# Substitutions in an antibody against an RNase A-like protein

The binder covers a patch of strands, loops and helix residues on an RNase A-like domain-containing protein from Acetobacter. This surface mixes charged, polar and nonpolar side chains.

Target: MEAGKEIDLEPLNHLGAGGYVLSNHVALTDERIAYRFTVEKRPAVSCFASAKEAEDVIGRVLHENGHKIDHWLKTARKGAKLEVEGRVSEEGAFIVRATDRERRRARSIQIVIVNEVLNGLVYYIHTFRLY

Starting antibody Fv: VH: EVQLVQSGAEVKKPGESLKISCKGSGYNFTDHWIGWVRQMPGKGLEWMGFIYPKGGNTNYAPSFQGQVTISADKSISTAYLQWSSLKASDTAMYYCARGLDDGYYLNYGSWGQGTLVTVSS VL: DIQMTQSPSSLSASVGDRVTITCRASQSVDLELAWYQQKPGKAPKLLIYAFSTLQSGVPSRFSGSGSGTDFTLTISSLQPEDFATYYCQQNNYFPLTFGQGTKVEIK

Predicted complex (target, then binder):
Amino acid sequence: MEAGKEIDLEPLNHLGAGGYVLSNHVALTDERIAYRFTVEKRPAVSCFASAKEAEDVIGRVLHENGHKIDHWLKTARKGAKLEVEGRVSEEGAFIVRATDRERRRARSIQIVIVNEVLNGLVYYIHTFRLY
Amino acid sequence: EVQLVQSGAEVKKPGESLKISCKGSGYNFTDHWIGWVRQMPGKGLEWMGFIYPKGGNTNYAPSFQGQVTISADKSISTAYLQWSSLKASDTAMYYCARGLDDGYYLNYGSWGQGTLVTVSS
Amino acid sequence: DIQMTQSPSSLSASVGDRVTITCRASQSVDLELAWYQQKPGKAPKLLIYAFSTLQSGVPSRFSGSGSGTDFTLTISSLQPEDFATYYCQQNNYFPLTFGQGTKVEIK
């Protein structure tokens, strides 16, 4: 039995990081992406096609890093950050570059989490990068 | 293996023109941004700008906009940095660099050996 | 433009010392921070990108941490070949910008 080893994977879609993550990376319109290039001057943007895709990918990668995260939660100070990473194969996870605006499928994700309670969870997702 | 080979050192006088080169090999030249970085004697690194050879797209740091021209010749896998009228303050080492295949192509994993440009009367 | 400020500007250390170098951005650069090493007369060498990812071939004594505006390069046990100048660079926004550099010297 895996009691006590699971990390709740729902926080991405409802927590403070979700609003930050969603507005910058999830289901962006072409207009929003163009704004990120022309006004925000970004060279590239990490994108998920939908919130469902983002939740599935991030949830899986957090689960795969569960032992690392559990150890970190016990030893790190409040507000500390942890980087975890994993593989990505989903078509809805992609990178767009300023120069050609073409979607390139991602192969990996790097996720930064923060050791602070948010919306009833013991940590939250600060940001991520696809590559 | 990715390699960037730059043209040789230059000694010039103020007012002269100059075009230095950076030849790429070991990868598909047109698919990667080539950046240029200046290092004045005893100083740090300064990003000057880049070119995306496929479309010819350029981006310049504001202090270099209008001061230099970045270009490329895809047929010979070569990027260029060019001045129409050199100043003594252009004396520096100039590096070209190519980004990693990390999705963003802006982390410079491969560098040319540098081209020393000396501008003096 | 994003200003990148390194601290300290220089330091003296002995072989075996733990060395930390900090880099502060004038606004958040998210995860898009790289560290370069440069030895006199040589081109820069990429050590770390995406704030914490170690470039292939770089010894594991190098590590990166931070996010947003505050980043740290750590050398856990300084070796003779590590005496060099170190630069951070952000690539989250055009124009790309370097820190002013940190020179690590023999004590």

All structures and binding changes here are computed predictions, not observations. Numbering is sequential along each chain. Binder residues carry VH or VL, and the rest are the target's. The parent is the best design so far.

## 1. VL position 30

Problem: VL D30 touches and hydrogen-bonds to T127. Is binding impaired by D to E at position 30?

Solution: Not at all; predicted binding is enhanced, and this mutant becomes the parent. VL E30 trades T127 for a salt bridge with R42, probably thanks to its longer reach.

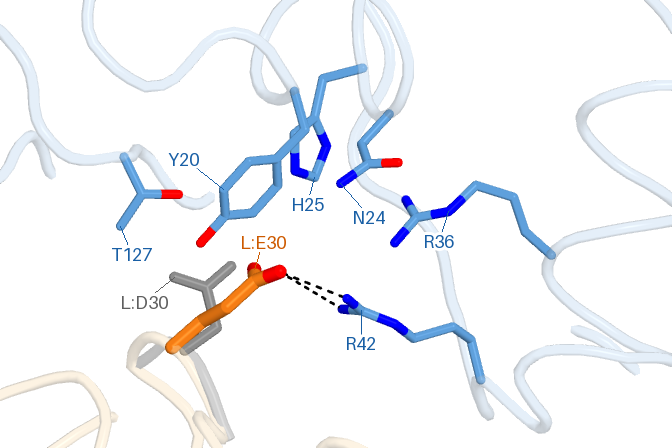
VL D to E at position 30 (old side chain gray, new orange), with target residues including R42 and T127 in blue. These views use one predicted model apiece and draw its polar contacts as dashes; the text counts only contacts that most of the models share.

## 2. VH position 103

Problem: VH G103 grazes I95 and R97. For G to D at position 103, indicate the direction of any binding change.

Solution: Upward: modelled binding improves, and the substitution is kept. VH D103 only brushes R129, but VH D102 gains a salt bridge with R107. The benefit may come from resettling an acidic loop among arginines.

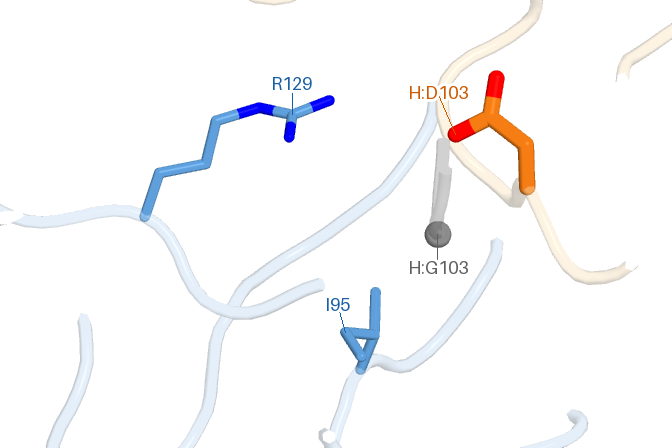
VH G to D at position 103, with I95 and R129.

## 3. VH position 102

Problem: VH D102 contacts R104 and pairs with R107. Is the mutant with D to E at position 102 better, worse or the same as the parent?

Solution: Far worse, by prediction. No reliable pose emerges, so contacts cannot explain it. The extra length may fit poorly in this parent.

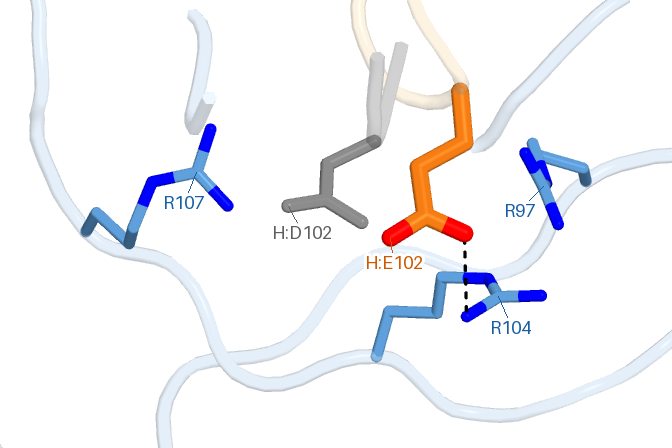
VH D to E at position 102, with R97, R104 and R107.

## 4. VH positions 52 and 105

Problem: VH Y52 hydrogen-bonds to R97. VH Y105 lies against A44, I95 and R129, hydrogen-bonding to S46 and the L130 backbone. Is this binder improved by Y to F at position 52 with Y to A at position 105?

Solution: It appears not; predicted binding worsens sharply, and the pose is uncertain. Losing both hydroxyls and a ring may be responsible.

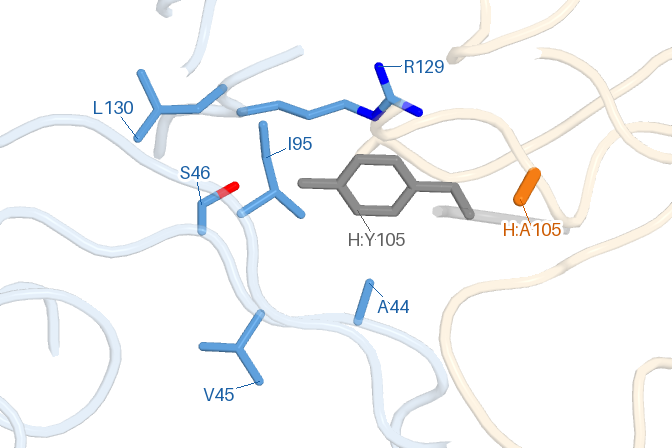
VH Y to A at position 105, laid onto the parent's pose, with A44, S46, I95 and R129.

## 5. VH position 105 and VL position 94

Problem: VH Y105 sits as before, while VL F94 rests on K41, R42 and P43. Do Y to H at position 105 and F to L at position 94 make a tighter or looser binder?

Solution: Much looser, as modelled, with no dependable pose. Both side chains shrink, which may cost packing.

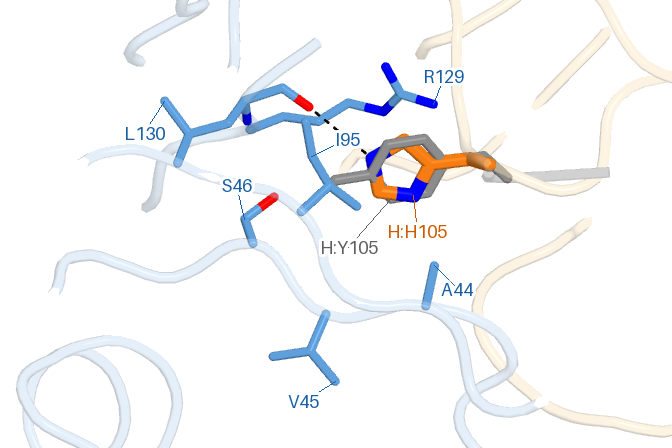
VH Y to H at position 105, with A44, S46, I95 and R129.

## 6. VH positions 55 and 107

Problem: VH G55 has no lasting target contact, and VH N107 grazes R129. Is binding impaired by G to N at position 55 with N to S at position 107?

Solution: No, computed binding is enhanced, and both carry forward. VH N55 hydrogen-bonds to the T99 backbone, while VH S107 makes no persistent contact. The new bond plausibly helps, though neither substitution is tested alone.

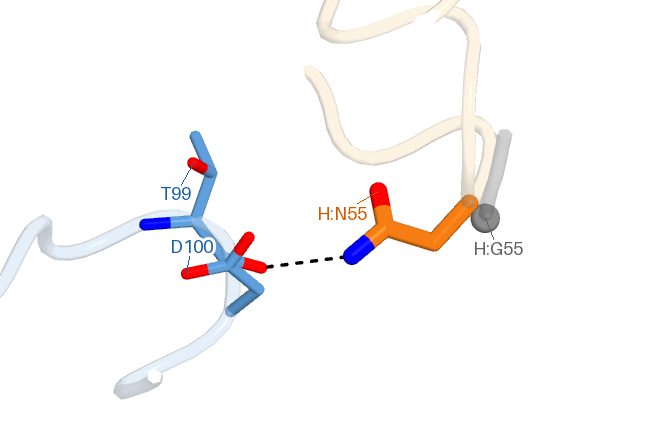
VH G to N at position 55, with T99 and D100.

## 7. VH position 102

Problem: VH D102 now only brushes Y131. For D to E at position 102 in this parent, indicate the direction of any binding change.

Solution: Downward: predicted binding deteriorates greatly. VH E102 forms salt bridges with R97 and R104, but VH W33 leaves P43 and VH Y52 loses hydrogen bonds to R97 and D100. Accommodating glutamate may strain these surroundings.

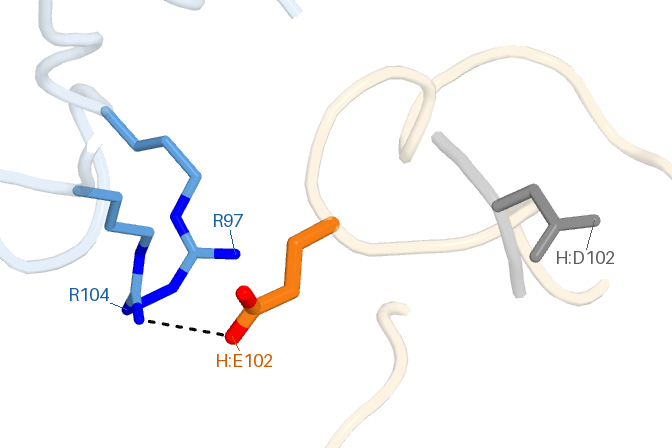
VH D to E at position 102, the parent laid onto the new pose, with R97 and R104.

## 8. VH positions 102 and 105

Problem: VH D102 brushes Y131, and VH Y105 still lies against A44, I95 and R129. Is D to E at position 102 with Y to P at position 105 better, worse or the same?

Solution: Worse, by prediction. VH E102 makes a backbone hydrogen bond with R97, which VH P105 merely grazes. Losing the tyrosine's contacts may contribute, yet glutamate alone fares worse still.

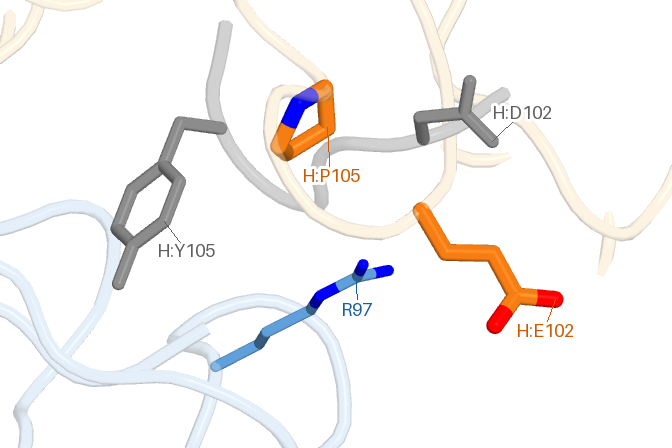
VH D to E at position 102 and Y to P at position 105, the parent laid onto the new pose, with R97.

## 9. VL positions 31 and 96

Problem: VL L31 nestles against V112, T127 and R129, and VL L96 skims P43. Is this binder improved by L to H at position 31 with L to W at position 96?

Solution: It appears not; modelled binding worsens greatly, with no trustworthy pose. Polar histidine may suit the V112 patch poorly, or tryptophan may crowd the interface.

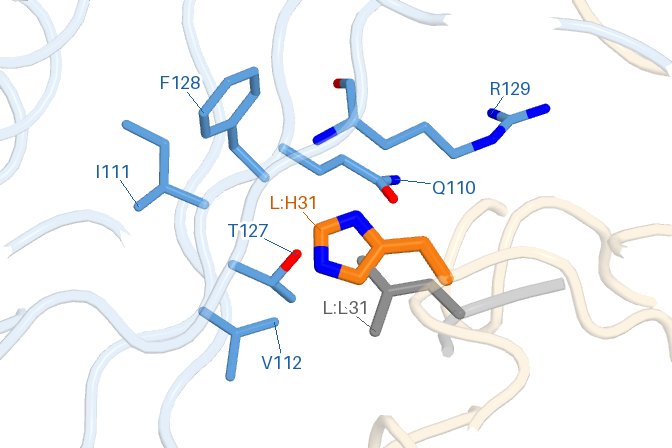
VL L to H at position 31, with V112, T127 and R129.

## 10. VH position 101 and VL position 50

Problem: VH D101 has no stable target contact, and VL A50 touches R129. Do D to W at position 101 and A to H at position 50 make a tighter or looser binder?

Solution: Far looser, as computed. VL H50 hydrogen-bonds to Q110 and meets Y131, while VH W101 gains no partner. VH W33 and VH Y105 lose contacts, suggesting that added bulk disturbs the fit.

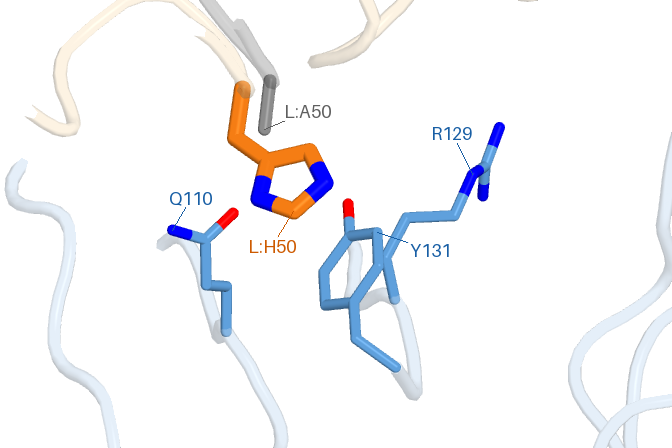
VL A to H at position 50, with Q110, R129 and Y131.

## 11. VH positions 33 and 102

Problem: VH W33 covers P43, R97 and T99, hydrogen-bonding to the last. VH D102 brushes Y131. Is binding impaired by W to V at position 33 with D to E at position 102?

Solution: Not at all; predicted binding is enhanced, and both are kept. VH V33 scarcely reaches T99, but VH E102 contacts R97 and forms salt bridges with R104 and R107. VH D103 pairs with R97 and R107. Since glutamate alone fares badly in the same parent, the smaller valine may let the acidic loop settle.

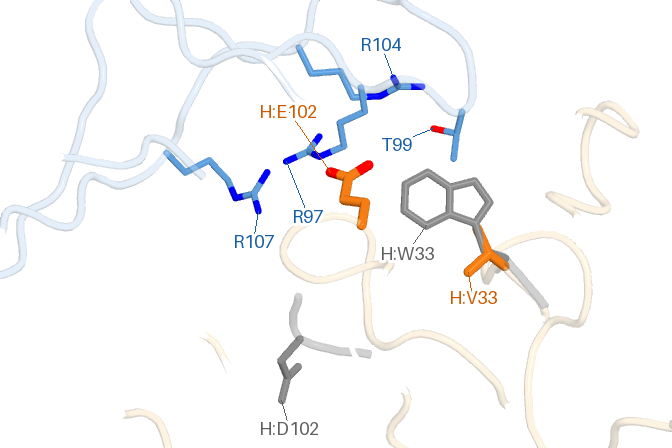
VH W to V at position 33 and D to E at position 102, the parent laid onto the new pose, with R97, T99, R104 and R107.

## 12. VL position 94

Problem: VL F94 spans K41, R42, P43 and A98. For F to M at position 94, indicate the direction of any binding change.

Solution: Downward: computed binding deteriorates. VL M94 retains a backbone hydrogen bond with K41 but packs against only P43. A flat ring probably covers this loop better.

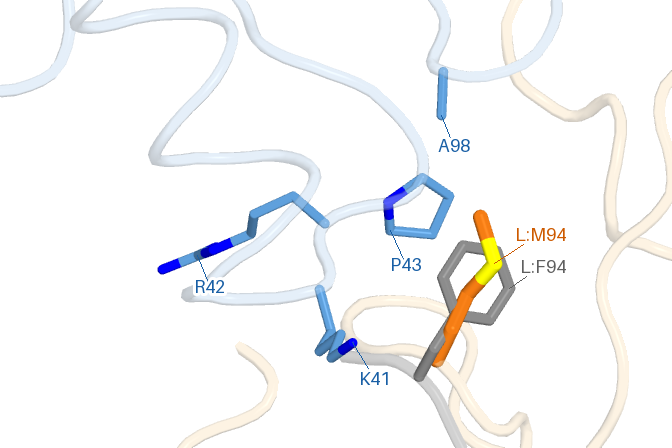
VL F to M at position 94, with K41, R42, P43 and A98.

## 13. VH position 105 and VL position 92

Problem: VH Y105 now rests on P43, R97 and T99, and VL N92 hydrogen-bonds to R42. Is Y to D at position 105 with N to E at position 92 better, worse or the same?

Solution: Much worse, as modelled. VH D105 pairs with R129 and VL E92 with R42, but the tyrosine's packing and existing salt bridges to R97 and R104 disappear. These losses likely outweigh the gains.

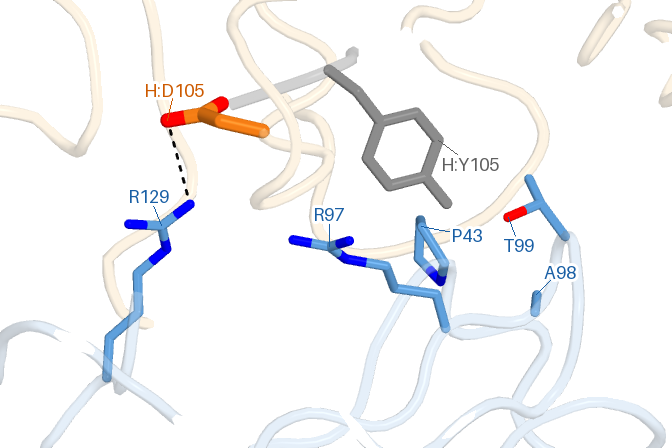
VH Y to D at position 105, with P43, R97, T99 and R129.

## 14. VL positions 91 and 93

Problem: VL N91 skims P43, and VL Y93 leans on and hydrogen-bonds to R42. Is this binder improved by N to S at position 91 with Y to S at position 93?

Solution: It appears not; predicted binding worsens. Both serines make only glancing contacts, and VL S93 is probably too short to hold R42.

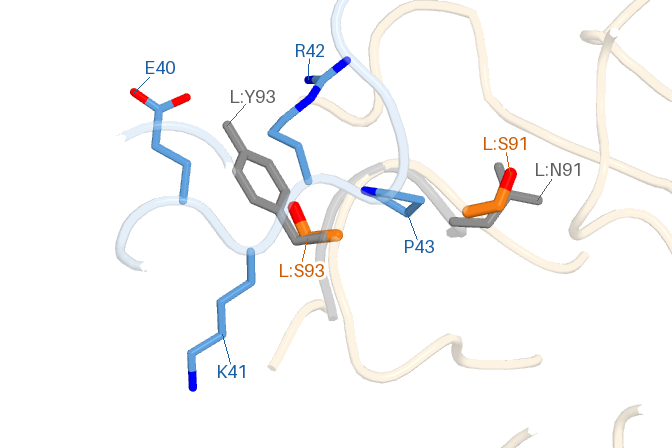
VL N to S at position 91 and Y to S at position 93, with E40, K41, R42 and P43.

## 15. VH position 55 and VL position 52

Problem: VH N55 hydrogen-bonds to the T99 backbone, and VL S52 grazes E83 and Q110. Do N to R at position 55 and S to Y at position 52 make a tighter or looser binder?

Solution: Far looser, by prediction. VH R55 leaves T99 and pairs with the target's E102, while VL Y52 hydrogen-bonds to E85. VH E102 and VH D103 lose their salt bridges to R107, perhaps a greater loss than these gains repay.

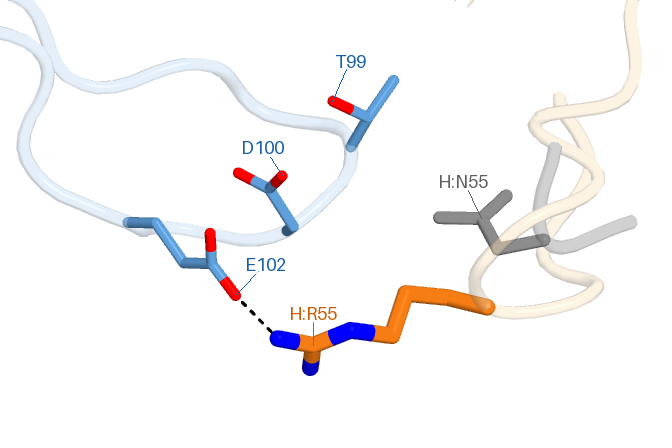
VH N to R at position 55, with the target's T99, D100 and E102.

## What the target wants

The best design is mutant 11, predicted to bind far better than the start. It carries VL E30 and VH V33, N55, E102, D103 and S107.

Final design: VH: EVQLVQSGAEVKKPGESLKISCKGSGYNFTDHVIGWVRQMPGKGLEWMGFIYPKNGNTNYAPSFQGQVTISADKSISTAYLQWSSLKASDTAMYYCARGLDEDYYLSYGSWGQGTLVTVSS VL: DIQMTQSPSSLSASVGDRVTITCRASQSVELELAWYQQKPGKAPKLLIYAFSTLQSGVPSRFSGSGSGTDFTLTISSLQPEDFATYYCQQNNYFPLTFGQGTKVEIK

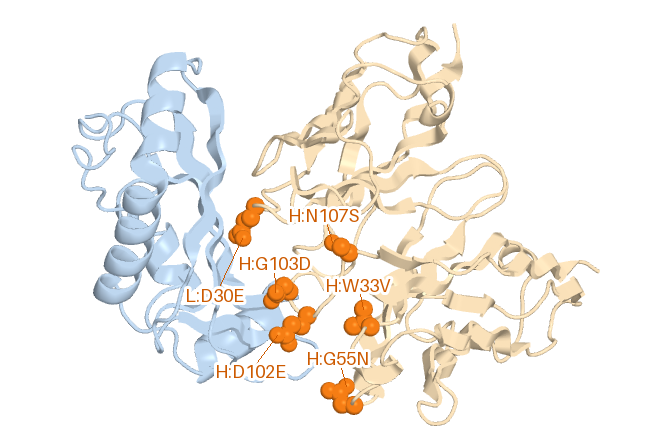
The final complex, target pale blue and binder pale orange, with substituted side chains as orange spheres.

The predictions favor acids facing the target's arginines: VH E102 and VH D103 among R97, R104 and R107, VL E30 at R42, and VL E32 at R129. Glutamate at VH 102 is favored only alongside the smaller VH V33.

They also favor aromatic rings at VH 105, VL 93 and VL 94 around the K41 to P43 loop. The modelled interface further uses VL L31 against V112, and a compact hydrogen-bonding side chain, VH N55, at the T99 backbone.

The predictions argue against giving up those rings or adding bulk in the combinations tried. A new salt bridge is no assurance of improvement when established contacts are lost with it.